Researcher: The target is a VOC family protein from Actinomycetes.

Target sequence: MSVAPLRRQVLVACDPDVAYRFFMDEIGSWWPIASLGCFGEGSTVAFDGERIVETAPDGRTALWGTVVEARPPREIAFTWHPGRGPEEATRVALSFVGAGEGATLVTLVHTGWEVRPDPAAARGEYAGGWVTVLGRYADAPAVAGDAPGERWFVLEHTAGPAAPPEGVFASPDFPKHLAFLRELESRGQLVAGGPLPDDPGSGMTIARAADAVAAAELVRAAQRDDGAVAAGLLEVRVRPWRVVLSSV

Starting minibinder sequence: MSRKLTDEELEEQLEAYRRKYARDPEKARRLEELIAYARRFAKEFGPITESELDYIEYMFIER

Co-folded model of the target and the binder:
């Protein structure tokens, strides 16, 4: 059984070029190095050319990875092996997609788990860590703006790694997903939602946000506040949707 | 703006389900799971809405 890609997403209230440059040029200012670094507190991390390098206070260095593709301001991919050699490198890819004026959906996809001795365990180590990392990135003032204008999103849900063999509906965590949908409705953000009959255990929700700040909060909630997603029962993929035609 | 059900309305709907599925033993059996689930959801998250109950019916009966 192959190990699925890990997807984590945040929305930042700025244009894609700002989001991309801040991610790259200022990684040392937002990465939670004390808890999620090779050397810990006092070390720094930066892109040095195509290399991602952590430097300890005593001058030791650790190579986290190397850029393998870059299409500024839209995409960057790099190898990923903090604390390991490049022969055990996984792959991290980020995309920066506009989500209405003044907003960017940032998607991180982590793949290549098969090179690790225990691929599922390796994926599990990062499942929470990327939430923390991207949260720090998204909370930074440099990518926190505001822009008016309604924007829409598709939230796609599928079974996650914690799904029982009997399916997601058998889990005591699934009611937390219903509670999340209730919360979207209470905020006026729910347009439509429900299960997809041709794909058991899957669902789709159409949501809207009144401005870039609300959009950032919506994506954060979909990733962090949906208790079923947080428990690993469901995986969510958020997609921006440029709605041209609507009868609602 | 799905409408929240009162306790009486919830029980009326659950009874309506019992009548709807009475002639299908498999669905009648699953209905008891539905009822327990709906009550647990309402206890934990407050009054259940019509849309939420429809979703729960799908979870146990329609699919």
């Amino acid at each position: 059984m192959s190990v699925a890609p890990l997807r984590r997403q945040v929305l930042v209230a700025c244009d894609p070029d700002v989001a991309y440059r801040f991610f790259m040029d200022e990684i040392g200012s937002w990465w939670p190095i004390a808890s999620l670094g090779c050397f810990g507190e006092g070390s720094t991390v930066a892109f040095d050319g195509e290399r991602i390098v952590e430097t300890a206070p005593d001058g030791r260095t650790a190579l986290w990875g190397t850029v393998v593709e870059a299409r500024p301001p839209r995409e960057i991919a790099f190898t990923w092996h903090p604390g390991r050699g490049p022969e055990e490198a996984t792959r991290v890819a980020l995309s920066f997609v506009g989500a209405g004026e003044g907003a960017t959906l940032v998607t991180l996809v982590h793949t290549g788990w098969e090179v690790r001795p225990d691929p599922a365990a390796a994926r599990g180590e990062y499942a929470g860590g990327w939430v923390t990392v991207l949260g720090r990135y998204a909370d930074a003032p440099a990518v926190a703006g505001d822009a008016p204008g309604e924007r829409w999103f598709v939230l796609e849900h599928t079974a996650g790694p914690a799904a029982p063999p009997e399916g997601v509906f058998a889990s005591p965590d699934f009611p937390k997903h219903l509670a999340f949908l209730r919360e979207l409705e209470s905020r006026g953000q729910l347009v439509a939602g429900g299960p997809l009959p041709d794909d058991p255990g899957s669902g789709m929700t159409i949501a809207r946000a009144a401005d870039a700040v609300a959009a950032a909060e919506l994506v954060r909630a979909a990733q962090r506040d949906d208790g079923a997603v947080a428990a690993g029962l469901l995986e969510v993929r958020v997609r921006p949707w440029r709605v041209v035609l609507s009868s609602v | 703006m799905s409408r929240k059900l009162t306790d009486e309305e919830l029980e009326e709907q659950l009874e309506a389900y019992r009548r709807k599925y009475a002639r299908d033993p498999e669905k009648a059996r699953r209905l008891e799971e539905l009822i327990a689930y709906a009550r647990r959801f309402a206890k934990e998250f407050g009054p259940i809405t019509e849309s939420e109950l429809d979703y729960i019916e799908y979870m146990f009966i329609e699919r």

Modeller: The structures, and each edit's effect on binding, are computed rather than measured.

Researcher: The first round changes binder Phe41 to Leu. This helix 2 residue rests against target Pro175, Leu178 and Arg182. What does the edit do to predicted affinity?

Modeller: Lowers it, so the starting design remains the current lead. The variant has no reliable placement on the target. Leucine is still hydrophobic, but may be too small to cover what the ring covers.

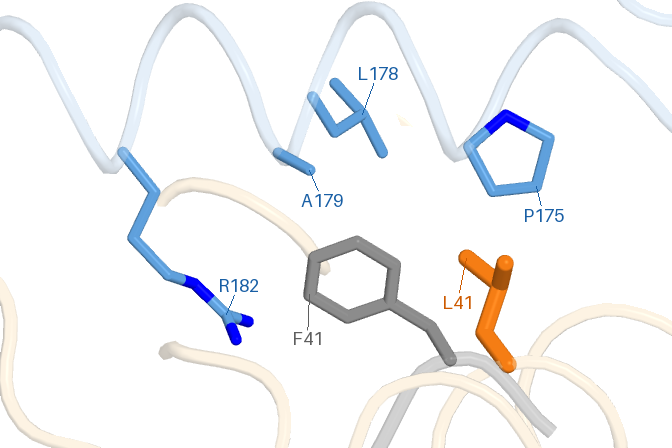
Binder Phe41 to Leu, with the old side chain gray, the new one orange, and target Pro175, Leu178, Ala179 and Arg182 blue. Only one of the repeated predictions is pictured each time, with dashes for its possible hydrogen bonds; the text goes by what most predictions agree on, which may be fewer bonds.

Researcher: In the binder's loops, Met1 grazes target Glu185 and Gly46 grazes target Arg182. Is Met1 to Arg with Gly46 to Tyr harmful or helpful?

Modeller: Harmful, the prediction suggests, and it leaves the binding position uncertain. The loop may need glycine's flexibility, but the two effects can't be separated.

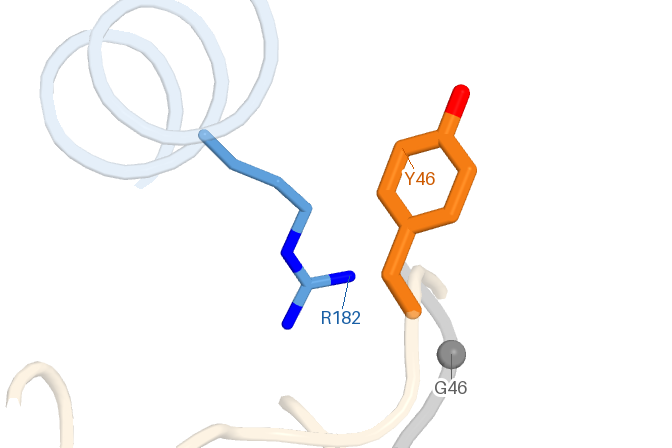
Binder Gly46 to Tyr beside target Arg182, with the variant overlaid on the earlier pose.

Researcher: Binder Met1 to Arg now comes with Tyr55 to Val. From helix 3, Tyr55 contacts target Phe169, Phe174, Leu178, Gly194 and Pro195. Is this variant worse at binding than the current lead?

Modeller: Yes, it is predicted to be worse, with no trustworthy contacts to inspect. Valine probably can't fill that broad, mostly nonpolar patch, though Arg1 may also contribute.

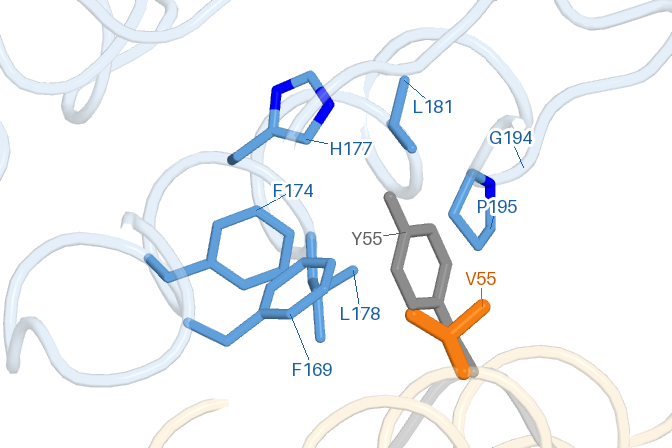
Binder Tyr55 to Val among target residues including Phe169, Phe174, Leu178 and Pro195.

Researcher: Take binder Gly46 to Ala with Met59 to Ala. Gly46 borders target Arg182, while Met59, in helix 3, lies against target Phe169 and Phe174. Does the pair strengthen or weaken the complex?

Modeller: Weakens it in the model, and no clear arrangement emerges. Shortening methionine may uncover the two target rings, and replacing glycine could strain the loop.

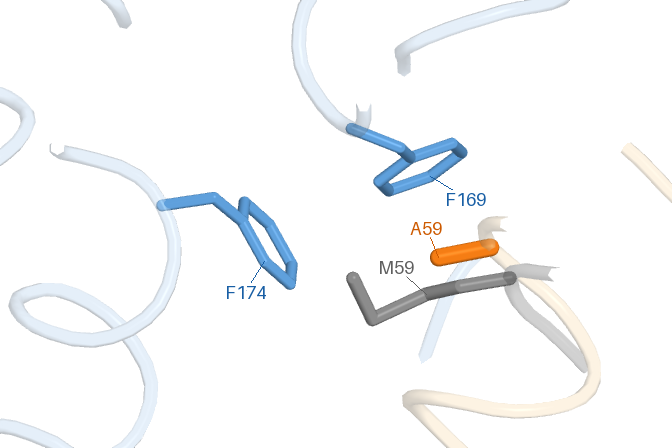
Binder Met59 to Ala beside target Phe169 and Phe174.

Researcher: Binder Glu52, in helix 3, forms a salt bridge with target Arg182, and binder Met1 brushes target Glu185. With Met1 to Asn and Glu52 to Trp, is the variant going to bind worse?

Modeller: Yes, worse, by prediction. Its placement is unresolved, but bulky tryptophan may fit too poorly to repay the lost salt bridge. Asn1's share is unknown.

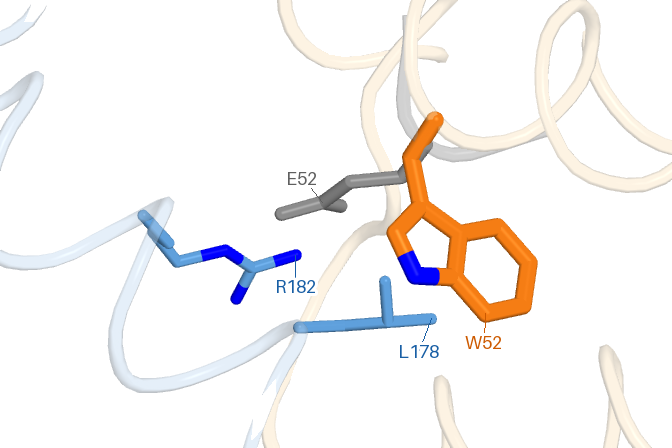
Binder Glu52 to Trp near target Leu178 and Arg182, with the variant overlaid on the earlier pose.

Researcher: Next are binder Phe45 to Tyr and Ile56 to Met. Phe45, in helix 2, touches target Pro175 and Ala179 and hydrogen-bonds through its backbone to target Arg182. Ile56, in helix 3, meets target Leu178. What happens to affinity?

Modeller: Predicted affinity rises, and both edits enter the current lead. Tyr45 keeps the Ala179 contact and backbone bond but loses Pro175, Met56 only skims Leu178, and binder Tyr58 gains target Pro197. These shifts don't clearly explain the gain, and neither edit can take sole credit.

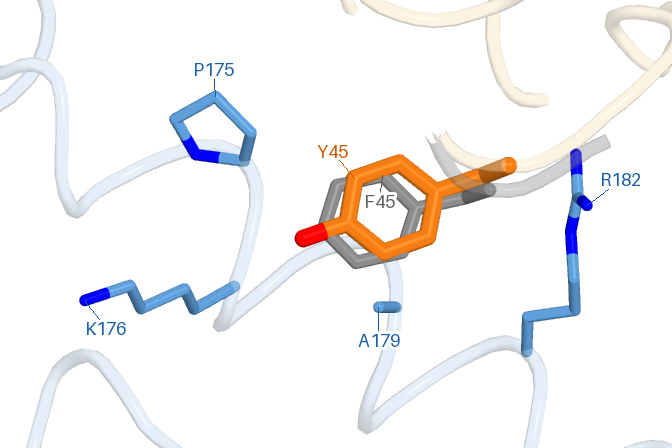
Binder Phe45 to Tyr with target Pro175, Lys176, Ala179 and Arg182.

Researcher: Binder Met1 now rests on target Glu185, and binder Met59 still meets target Phe169 and Phe174. Is Met1 to Leu with Met59 to Phe harmful or helpful?

Modeller: Very harmful, according to the prediction, which finds no dependable fit. A rigid ring may not settle where flexible methionine does, although Leu1 could matter too.

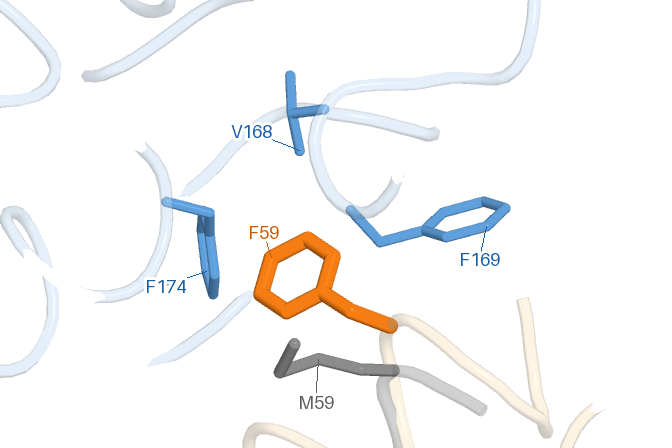
Binder Met59 to Phe near target Val168, Phe169 and Phe174.

Researcher: Consider binder Phe41 to Gln and Tyr55 to Glu. Phe41 covers target Pro175, Leu178 and Arg182, and Tyr55 covers the patch around target Phe174. Is this variant worse at binding than the current lead?

Modeller: Yes, it is computed to be far worse, and its position is uncertain. Putting polar and charged groups in place of two rings probably sacrifices hydrophobic packing, and burying such groups means stripping away their water.

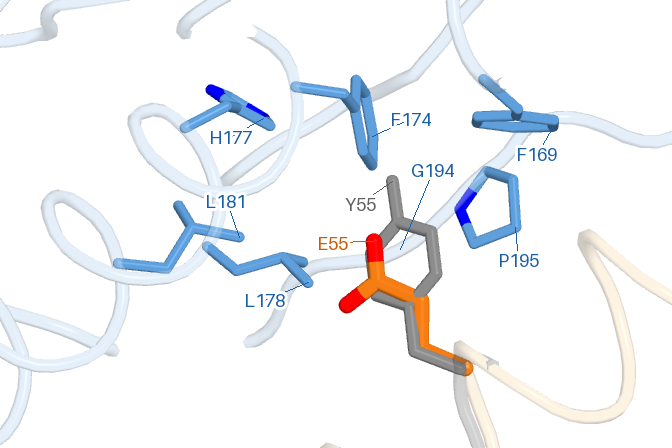
Binder Tyr55 to Glu, overlaid on the earlier pose, near target residues including Phe169, Phe174 and Leu178.

Researcher: Binder Leu34, in helix 2, has no consistent target contact, and binder Thr49, in a loop, just brushes target Arg182. Do Leu34 to Met and Thr49 to Ser strengthen or weaken the complex?

Modeller: They are predicted to strengthen it, so both are carried forward. Neither new residue steadily touches the target. Binder Tyr55 loses target Phe169 and Gly194, while binder Lys4 approaches the similarly charged target Arg182. The contacts don't explain this improvement.

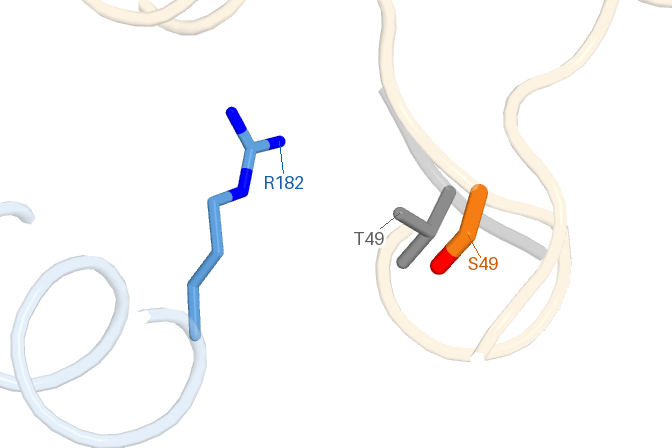
Binder Thr49 to Ser near target Arg182.

Researcher: Now come binder Tyr58 to Met and Met59 to Tyr, in helix 3. Tyr58 touches target Phe169, Pro195 and Pro197, and Met59 touches target Phe169 and Phe174. Is the swapped variant going to bind worse?

Modeller: Yes, much worse in the model, with no convincing placement. The composition is unchanged, so it seems to matter which position holds the ring and which the flexible chain.

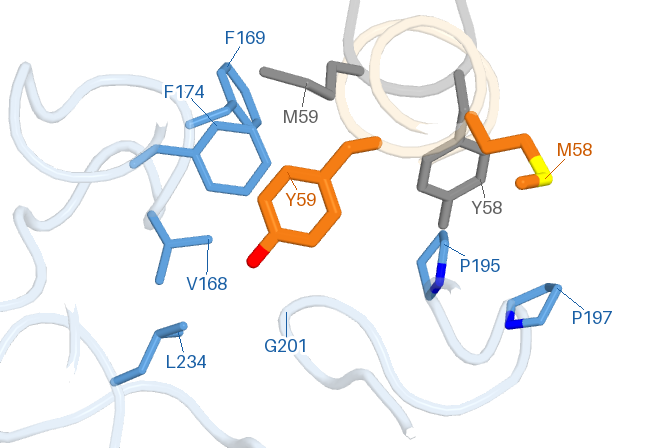
Binder Tyr58 to Met and Met59 to Tyr with target residues including Phe169, Phe174, Pro195 and Pro197.

Researcher: Binder Tyr45 contacts target Ala179 and Arg182, and binder Tyr58 lies on target Phe169, Pro195 and Pro197. What do Tyr45 to Ile and Tyr58 to Lys do to affinity?

Modeller: They sharply lower predicted affinity and leave the interface undefined. Losing either flat ring could spoil the packing, and lysine brings a charge to a nonpolar surface.

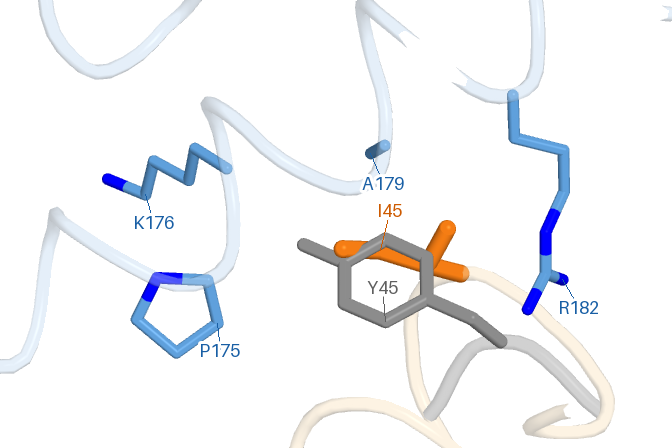
Binder Tyr45 to Ile with target Pro175, Lys176, Ala179 and Arg182.

Researcher: Another pair is binder Tyr45 to Val and Arg63 to Phe. Tyr45 has those same contacts, and Arg63, at the binder's tail, leans on target Phe169. Harmful or helpful?

Modeller: Very harmful, it appears from the prediction, and no contacts can be trusted. Valine is short and favors helices less, so it may suit position 45 poorly, but this round alone can't assign blame.

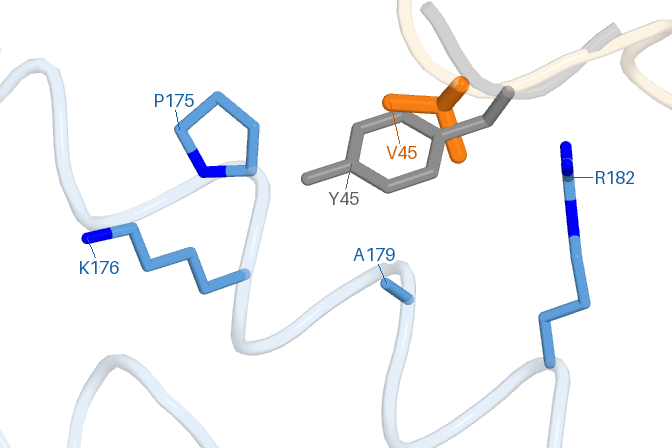
Binder Tyr45 to Val with target Pro175, Lys176, Ala179 and Arg182.

Researcher: Binder Glu52 to Ile replaces the residue salt-bridged to target Arg182. Is that variant worse at binding than the current lead?

Modeller: No, it is predicted to be better, and becomes the current lead. Ile52 nestles against target Leu178 and Arg182. Binder Phe41 gains target Ala179, and binder Tyr45 gains target Pro175 and Lys176. Binder Ser2 loses its backbone bond to target Glu185, and binder Tyr58 loses target Pro197. Arginine has a nonpolar stem, and fitting snugly against that and the leucine plausibly outweighs the salt bridge.

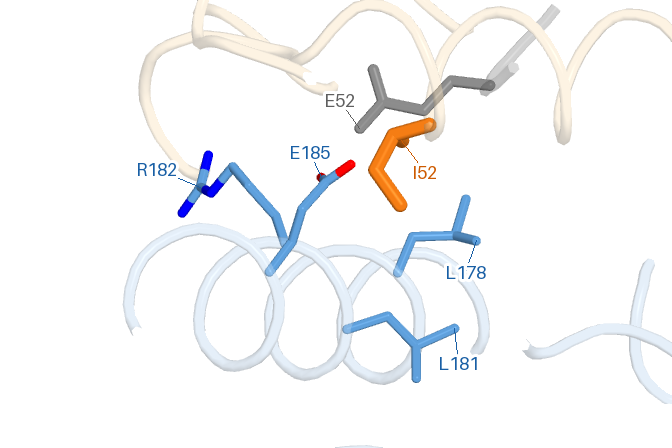
Binder Glu52 to Ile with target Leu178, Leu181, Arg182 and Glu185.

Researcher: Binder Arg63 still leans on target Phe169. Does Arg63 to Phe alone strengthen or weaken the complex?

Modeller: Neither; modelled binding is about the same, and the current lead keeps Arg63. Phenylalanine touches the same target ring, so either side chain seems adequate. That points toward Val45 as the problem in the earlier pair, though the lead has since changed.

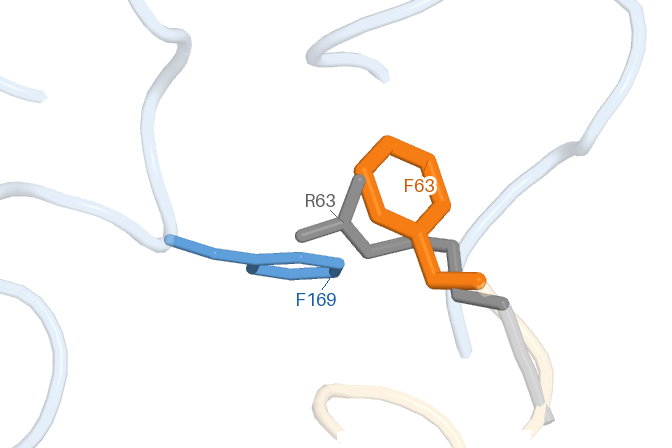
Binder Arg63 to Phe beside target Phe169.

Researcher: Binder Ile52 sits against target Leu178 and Arg182. With Ile52 to His, is the variant going to bind worse?

Modeller: Yes, far worse, by prediction. The binder takes a different pose, with His52 touching target Glu50, Val67, Val68 and Glu69, and hydrogen-bonding to target Glu50 and the backbones of Val68 and Ala70. The polar ring probably suits the original site poorly, and new hydrogen bonds elsewhere need not mean a better complex.

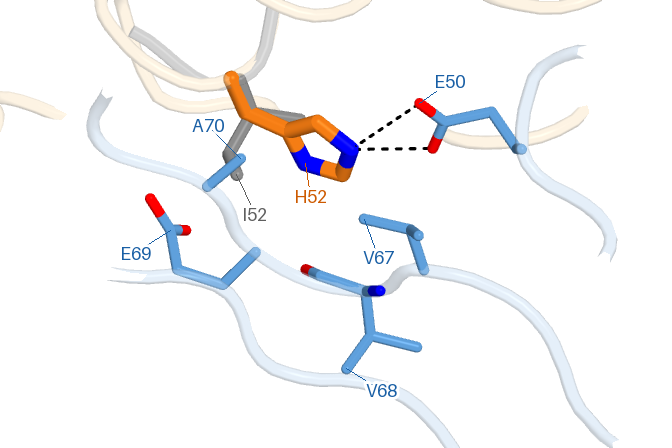
Binder Ile52 to His with target Glu50, Val67, Val68, Glu69 and Ala70, the earlier binder overlaid on the variant's pose.

Researcher: Take binder Ser49 to Arg and Tyr55 to Trp. In the current lead, Ser49 hydrogen-bonds to target Glu185, and Tyr55 contacts target Phe169, Phe174, Leu178, Leu181, Gly194 and Pro195. What does the pair do to affinity?

Modeller: Greatly lowers it in the prediction, with no settled binding position. Tryptophan may be too large for tyrosine's space, and arginine, despite complementing glutamate's charge, may not reproduce serine's close hydrogen bond. Either could be responsible.

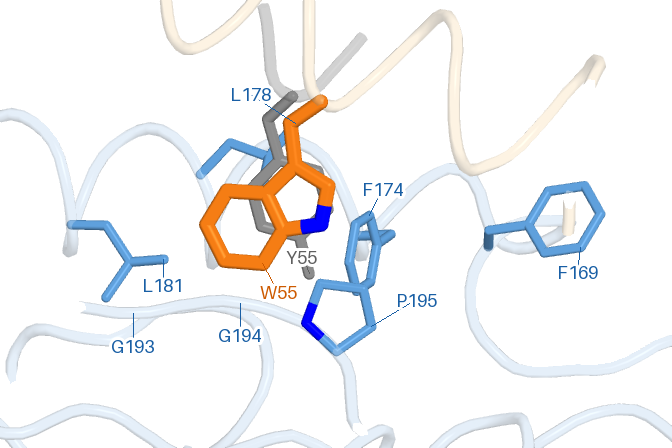
Binder Tyr55 to Trp among target residues including Phe169, Phe174, Leu178, Leu181 and Pro195.

Researcher: Binder Tyr45 touches target Pro175, Lys176 and Ala179, with a backbone bond to target Arg182. Binder Ser51, in helix 3, hydrogen-bonds to target Glu185. Is Tyr45 to Phe with Ser51 to Ala harmful or helpful?

Modeller: Harmful, the model suggests. Phe45 keeps tyrosine's contacts, whereas Ala51 hardly reaches Glu185. The lost serine hydrogen bond is the likelier cause, though it isn't isolated.

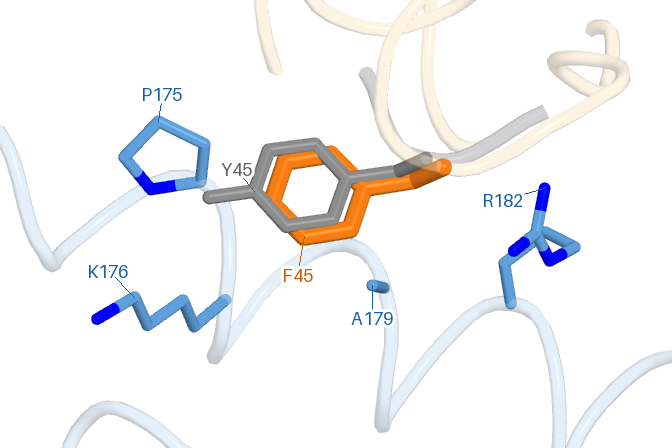
Binder Tyr45 to Phe with target Pro175, Lys176, Ala179 and Arg182.

Researcher: Binder Ile52 to Leu exchanges the residue against target Leu178 and Arg182 for its isomer. Is this variant worse at binding than the current lead?

Modeller: Yes, it is expected to be worse. Leu52 touches the same residues, but binder Lys4 loses its packing against target Arg182, as does binder Met56 against target Leu178. The different branching may disturb how the rest of the binder sits.

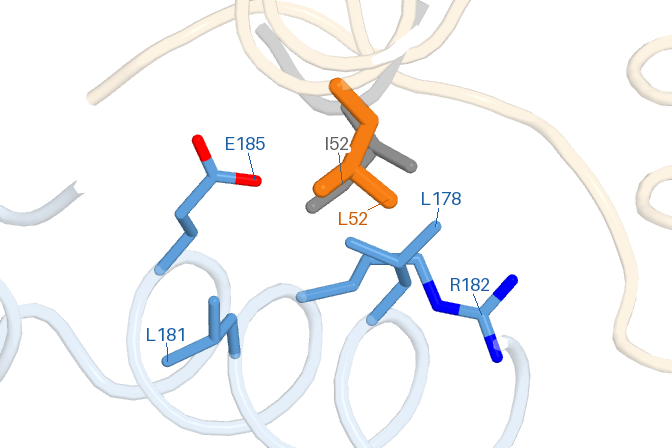
Binder Ile52 to Leu with target Leu178, Leu181, Arg182 and Glu185.

Researcher: Which design is best overall?

Modeller: The binder carrying Leu34 to Met, Phe45 to Tyr, Thr49 to Ser, Glu52 to Ile and Ile56 to Met. It is predicted to bind far better than the start, with a confidently modelled interface.

Final sequence: MSRKLTDEELEEQLEAYRRKYARDPEKARRLEEMIAYARRFAKEYGPISESILDYMEYMFIER

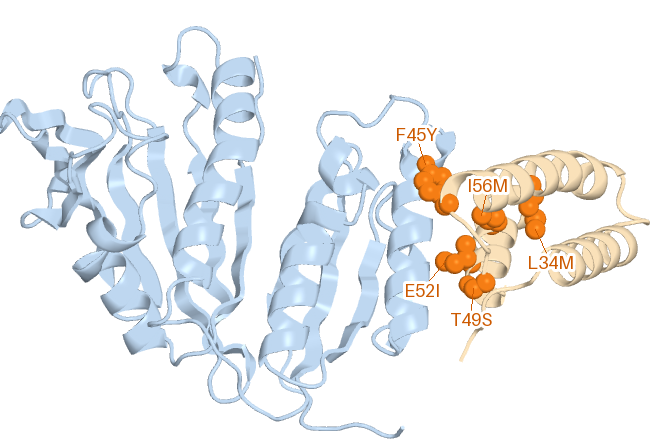
The final complex, with the target pale blue, the binder pale orange and side chains that differ from the start as orange spheres.

Researcher: What does this target want from a binder?

Modeller: The predictions favor closely fitted, largely nonpolar coverage of target Phe169, Phe174, Pro175, Leu178, Ala179 and Pro195. On the binder, that means aromatic rings at 41 and 45, tyrosines at 55 and 58, and flexible methionine at 59, supported by Tyr37 and Met56. Binder position 52 does best with isoleucine among the residues tried, while 63 accepts arginine or phenylalanine.

Alongside that packing, the favored design hydrogen-bonds to target Arg182 through the binder backbone at 45 to 47, and to target Glu185 through binder Ser2, Ser49 and Ser51.

The predictions disfavor leucine at binder position 41 and histidine or leucine at 52. Less certainly, since those edits come in pairs, they also discourage replacing Gly46, Ser51 or Met59, removing the rings at 45, 55 or 58, or enlarging Tyr55 to tryptophan.